Student: A methionine in a loop, flanked by glycines, stands out in our target, an ATP-dependent DNA ligase family profile domain-containing protein from Gloeobacterales cyanobacterium ES-bin-141.

The target sequence is: MMTSRFFLRPEKVCNALLGESVLLCAEWKYDGMGYSCTTADYCIDAISSGGLANTLTLYAESEFRDIVQEVKLVLMVNNKATRKVAIDKFRDTILTLFREIDIAVPTGLIYALYEENPTRFEQDYGTVELQLDRTRTDTWCVVILPAL

The starting 65-residue minibinder is: RLRAKYYQLLERARRRLERALRNSPDNPELREALEMVKKALYLDVDEDEIEKAIKFAIEVWREAR

Predicted starting complex, target first:
Amino acid sequence: MMTSRFFLRPEKVCNALLGESVLLCAEWKYDGMGYSCTTADYCIDAISSGGLANTLTLYAESEFRDIVQEVKLVLMVNNKATRKVAIDKFRDTILTLFREIDIAVPTGLIYALYEENPTRFEQDYGTVELQLDRTRTDTWCVVILPAL
Amino acid sequence: RLRAKYYQLLERARRRLERALRNSPDNPELREALEMVKKALYLDVDEDEIEKAIKFAIEVWREAR
């Protein structure tokens, strides 16, 4: 079983998208329930007056300071008129994230995204799950649970 | 509309409170905290109510763990 070295470096994971990404840096710190980081919302589309933007956020959490137990890349589809652009950006951001933290993209992950088919992938570095939560706003998540 | 940072904190609080309630099912503070968190997740409440739900959930969870 092979674990990416970046899961032992939470600050690297939190800022994986900073250099070539659209997301701002986030600080890995105690949040009252453990350690986490959350980037600011990145607005994918220009917002017309009174409109909502589709947003991207990177999130990571752990019980421990020095190791990442969960990484989420989150797309909130607040504006259905530009949903296709948002999903394309989500795809590109998934590919960038996996490259920056040095883990392989599961075969079939991008296909499952476009099929809108929540799916779980078992990898040698851990579990990757594509989730869709429609409770309030369509929220797509790619969740990475490292094998630690 | 629920901002992503609040969504993640509320979901983690919900999971932690539900686990704590399985161990202490009669705890009224745990039940109240969980209901406030669910309200913030699933109903359209203002930002002050979201922040109160998070703060209360953390306090109750720390005391119960």

What kind of evidence do we have?

Tutor: Every structure and outcome here is computed, and none is measured.

Student: The first round makes Q8L/L9M in the binder's first helix. What happens?

Tutor: The starting design has no reliable placement, so its contacts are unknown. The pair is predicted to boost binding greatly and becomes the running best. Leu8 rests against target Tyr59 and Val74, and Met9 against Asp31 and Met33. Leucine probably suits that hydrophobic strand surface better than polar glutamine, though neither edit is tested alone.

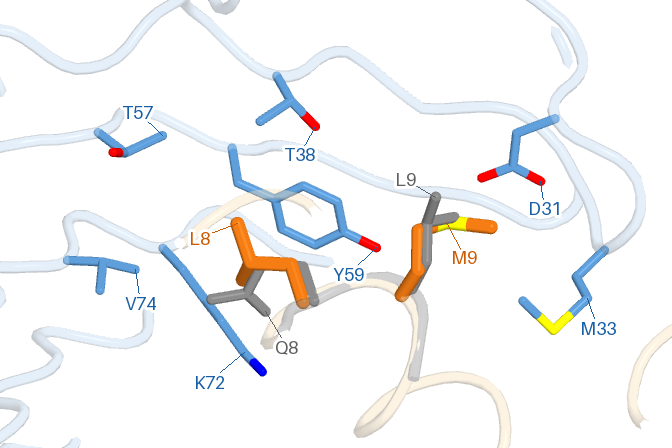
Q8L/L9M near target Asp31, Met33, Tyr59 and Val74, with old side chains gray, new ones orange and target residues blue. Here and below, any dashes link polar atoms that lie close in one sampled model; the description keeps to bonds found in a majority of the models.

Student: What about L2F/M9F?

Tutor: Binder Leu2 touches target Arg136, while Met9 meets Asp31 and Met33. Predicted binding is essentially unchanged, so the running best stays. Both phenylalanines keep those partners, suggesting room for rings but little reward.

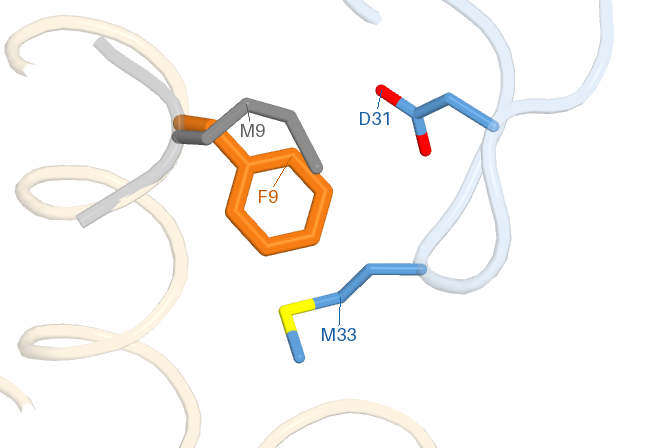
M9F beside target Asp31 and Met33.

Student: And R16K alone?

Tutor: Arg16, in binder helix 1, forms a salt bridge with target Glu61. The edit is computed to be favorable and is carried forward. Lys16 lies against target Met33 instead, so a slim chain covering that methionine may be worth more here than the charge pair.

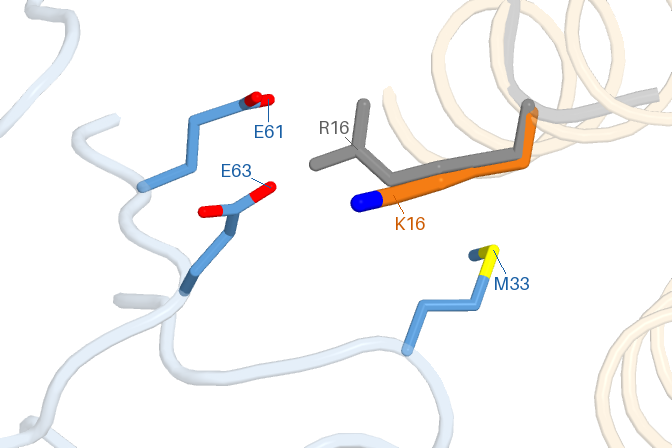
R16K with target Met33, Glu61 and Glu63.

Student: How does K16N/I58M fare?

Tutor: Binder Lys16 and Ile58, from helix 3, both touch target Met33, and Ile58 also meets Gly32. Predicted binding is reduced, and the pair is dropped. Met58 keeps both partners, but Asn16 hardly reaches Met33. Short, polar asparagine may cover it poorly, although I58M could contribute.

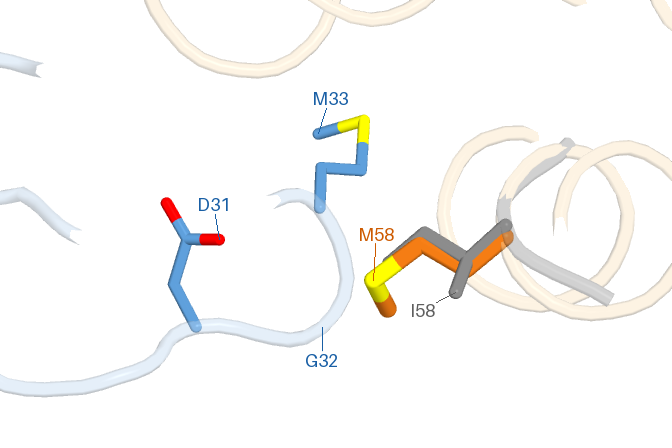
I58M near target Asp31, Gly32 and Met33.

Student: What of L43Y/D44E, in a binder loop?

Tutor: Both positions engage target Arg136, Leu43 by a backbone hydrogen bond and Asp44 by a salt bridge. The variant is about level by the score and is not kept. Tyr43 retains the bond, which needs no particular side chain. Glu44 loses the bridge, which apparently matters little.

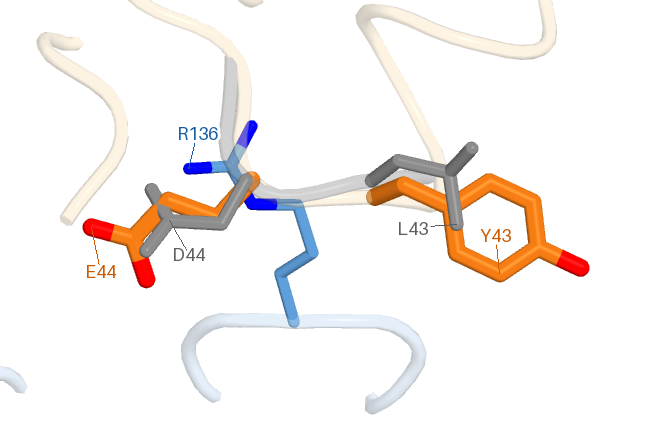
L43Y/D44E beside target Arg136.

Student: And V45M, next door?

Tutor: Binder Val45 only grazes target Arg136. Predicted binding is about the same, and valine stays. Methionine also just brushes that arginine, so this position seems peripheral.

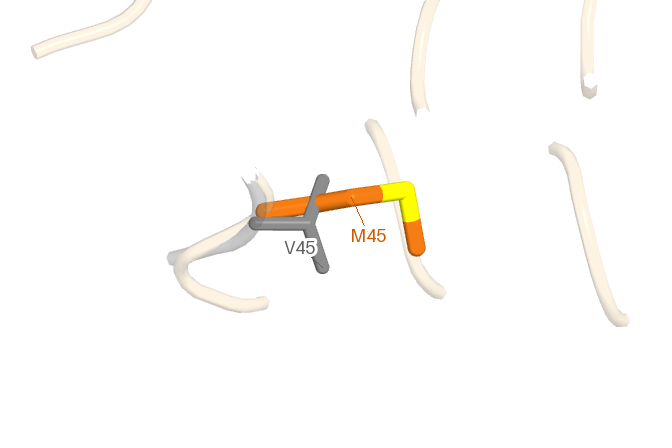
V45M, with no target residue near enough to draw.

Student: What does L8M/A40M do?

Tutor: Binder Leu8 sits on target Tyr59 and Val74, while Ala40, in helix 2, bonds to Arg136 through its backbone. The pair is predicted to diminish binding and is discarded. Those contacts survive, and Met8 adds target Lys72. Branched leucine may fit more snugly than flexible methionine, but the contacts don't settle the cause.

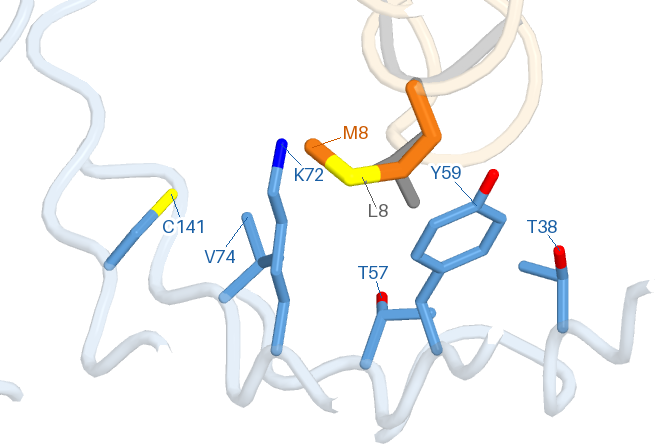
L8M among target Tyr59, Lys72 and Val74.

Student: How about R1Y/L8Q/L43N?

Tutor: Binder Arg1 touches target Leu52, Leu8 covers Tyr59 and Val74, and Leu43 bonds to Arg136. This variant is far inferior by the score and is set aside. Tyr1 gains a hydrogen bond to target Asp41, and Asn43 keeps the backbone bond. Gln8 bonds to target Lys72 but leaves Val74, and binder Ala4 and Tyr7 lose packing too. The new polar bonds probably cannot repay the lost hydrophobic contact.

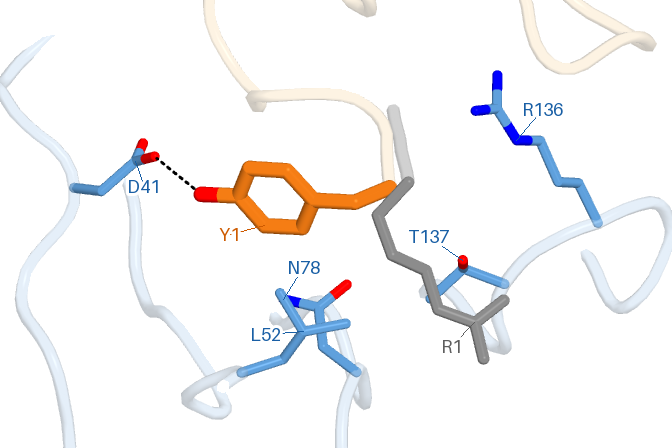
R1Y near target Asp41, Leu52 and Asn78.

Student: What comes of R12K/R15L/A40F?

Tutor: In binder helix 1, Arg12 forms salt bridges with target Asp31 and Glu61, and Arg15 with Glu61. Ala40 supplies its backbone bond. The set is computed to be roughly neutral, leaving the running best in place. Lys12 preserves both bridges and Phe40 the bond, while Leu15 makes no lasting contact. Position 15's bridge looks dispensable.

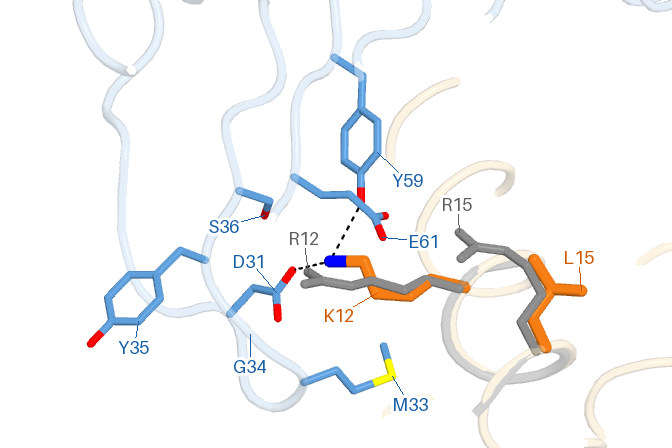
R12K/R15L with target Asp31, Met33, Tyr59 and Glu61.

Student: And K16F/L43W?

Tutor: Binder Lys16 leans on target Met33, and Leu43 bonds to Arg136. The pair is computed to be unfavorable and is not adopted. Both aromatics keep those interactions. Their bulk may be awkward, but the contacts leave the decline unexplained.

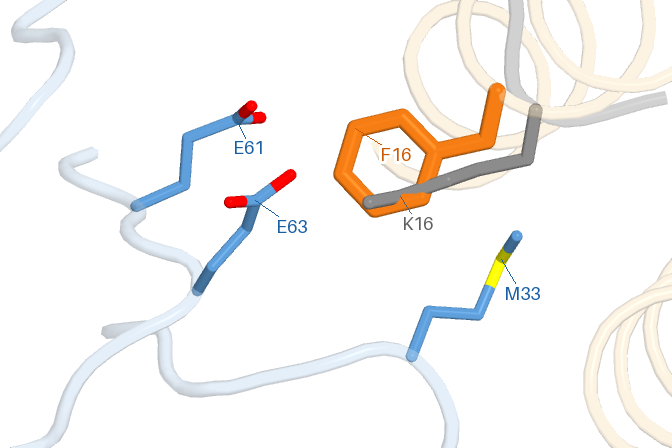
K16F near target Met33, Glu61 and Glu63.

Student: What happens with Y7W/R15Q/I58M?

Tutor: Binder Tyr7 lies against target Met76 and Thr139, Arg15 pairs with Glu61, and Ile58 meets Gly32 and Met33. Predicted binding is sharply reduced, so none is kept. Trp7 adds target Val74, Cys141 and a hydrogen bond to Asp133, but Gln15 loses the bridge and Met58 loses Gly32. Binder Met9 also leaves Asp31 and Met33, so a looser hold on that target loop may outweigh the gains.

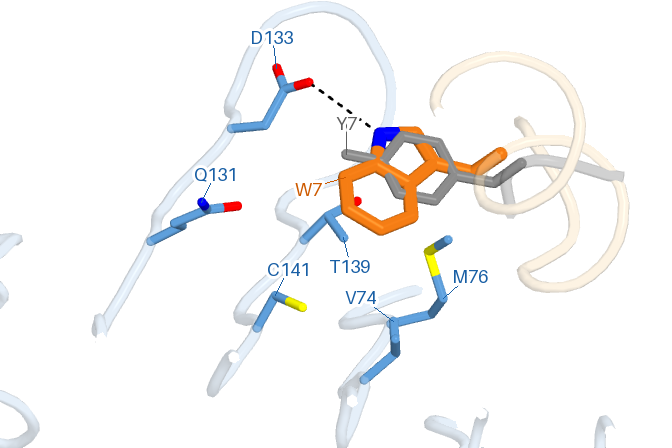
Y7W among target Val74, Met76, Asp133, Thr139 and Cys141.

Student: How does R1Q/M9Y/R15S compare?

Tutor: Binder Arg1 contacts target Leu52, Met9 contacts Asp31 and Met33, and Arg15 contacts Glu61. It roughly ties by the score, and the running best stands. Gln1 adds target Asn78, while Tyr9 touches Met33 and Tyr59 and hydrogen-bonds to Ser36 and Thr38. Ser15 has no steady partner. Gains and losses may cancel, or these positions may simply be tolerant.

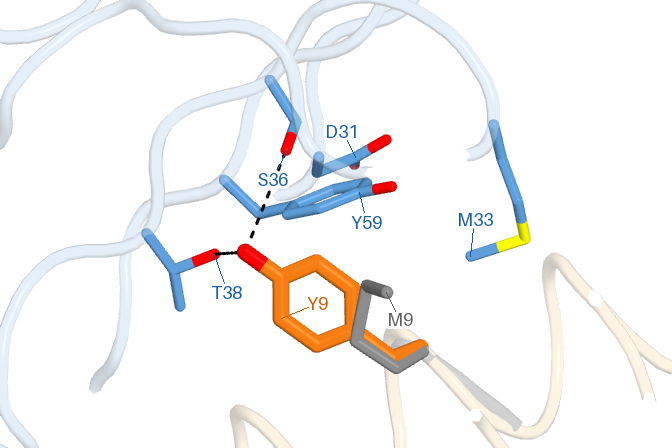
M9Y with target Met33, Ser36, Thr38 and Tyr59.

Student: And A13F/K16E/R62L?

Tutor: Binder Ala13 and Lys16 touch target Met33, and Arg62, in helix 3, bonds to the backbone of target Gly32. These edits are predicted to diminish binding greatly and are dropped. Phe13 still meets Met33, but Glu16 scarcely does, Leu62 disengages, and binder Met9 and Ile58 lose Met33. Crowding, negative charge near target acids, or the missing hydrogen bond could each be responsible.

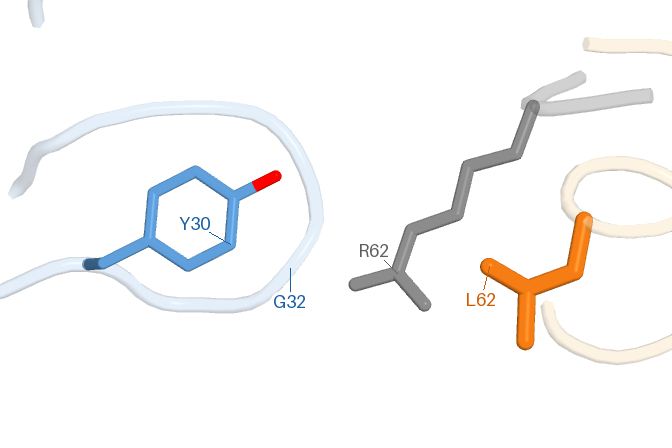
R62L beside target Tyr30 and Gly32.

Student: What about K16L by itself?

Tutor: Binder Lys16 rests on target Met33. Predicted binding is practically unchanged, and lysine stays. Leucine touches Met33 too, suggesting that an aliphatic chain matters more here than positive charge.

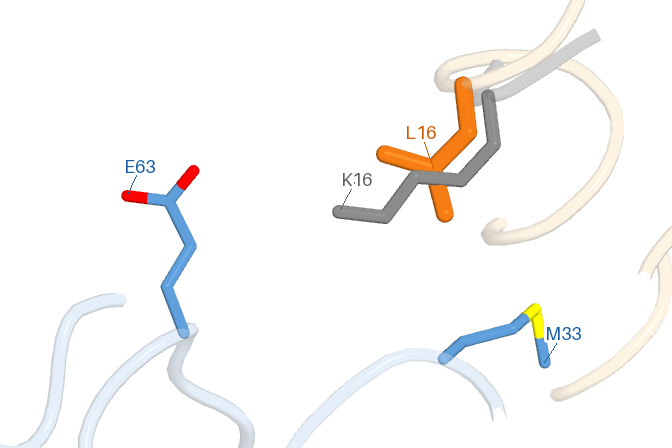
K16L near target Met33 and Glu63.

Student: What follows from K5R/R12A/L41M?

Tutor: Binder Lys5 and Leu41 only skim target Thr38 and Arg136, respectively. Arg12 bridges target Asp31 and Glu61 and bonds to the backbones of Tyr35 and Ser62. The set is computed to be strongly unfavorable and is discarded. Arg5 and Met41 make little or no contact, Ala12 loses all those bonds, and Met9 slips off the target loop. Removing the positive charge between two acids is the likeliest cause, though it is not isolated.

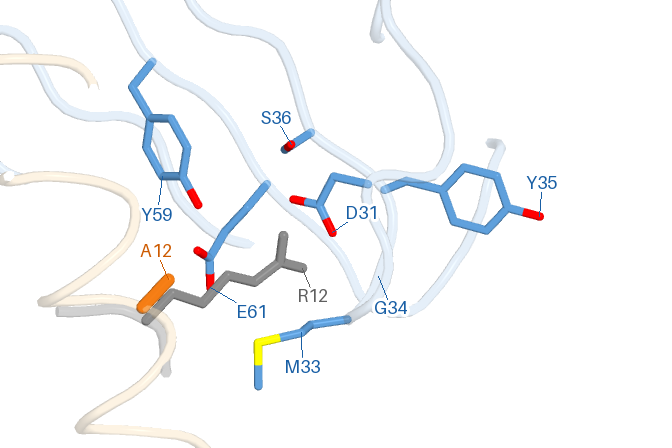
R12A with target Asp31, Tyr35, Tyr59 and Glu61.

Student: And L2M/K5Y/E11Q?

Tutor: Binder Leu2 touches target Arg136, Lys5 skims Thr38, and Glu11 sits near the similarly charged Asp133. Predicted binding is improved, making this the running best. Met2 makes only light contacts, Tyr5 settles against target Thr38, and the backbone of binder Ala4 gains a bond to Asp41. Neutral Gln11 plausibly relieves repulsion, but the credit cannot be divided.

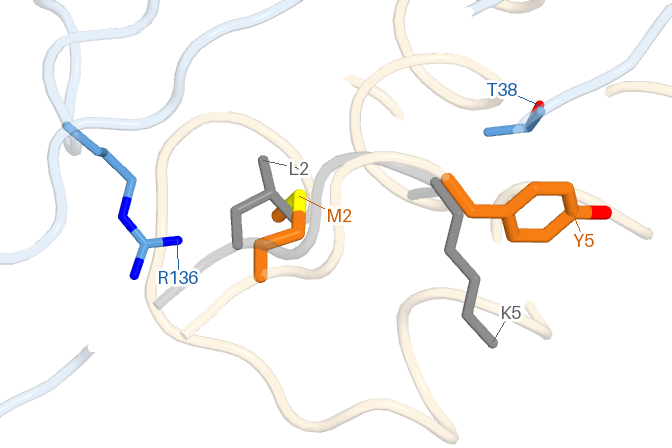
L2M/K5Y near target Thr38 and Arg136.

Student: Which design is best overall?

Tutor: That one, carrying L2M/K5Y/Q8L/L9M/E11Q/R16K. It is far superior to the start by the score, with a confidently predicted interface.

Its sequence is: RMRAYYYLMLQRARRKLERALRNSPDNPELREALEMVKKALYLDVDEDEIEKAIKFAIEVWREAR

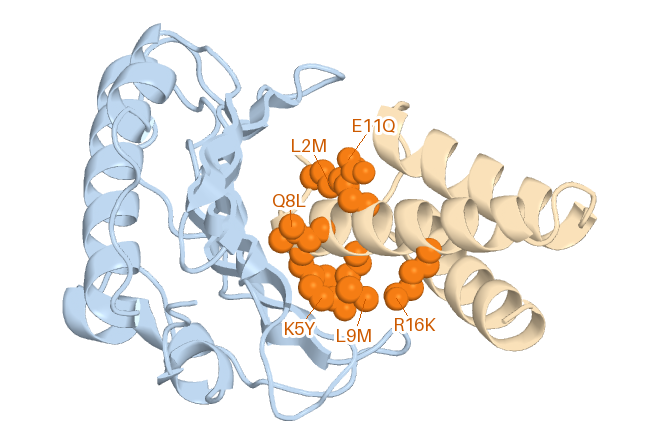
The final complex, with the target pale blue, the binder pale orange and side chains that differ from the start as orange spheres.

Student: So what does this target want from a binder?

Tutor: The predictions favor an interface carried mainly by helix 1. Binder Leu8 covers target Tyr59 and Val74, and Tyr7 covers Met76 and Thr139. A positive side chain at binder position 12, arginine or apparently lysine, pairs with target Asp31 and Glu61. Target Met33 is surrounded by binder Met9, Ala13, Lys16, Ile58 and Trp61, with rings tolerated at 9 and leucine at 16. Tyrosine at 5 and a neutral residue at 11 are favored as part of a set, while position 15 and loop positions 44 and 45 seem forgiving.

The predictions argue against a polar residue at 8, a small uncharged one at 12, and combinations that loosen the hold on the target's Met33 loop, even when they add contacts elsewhere.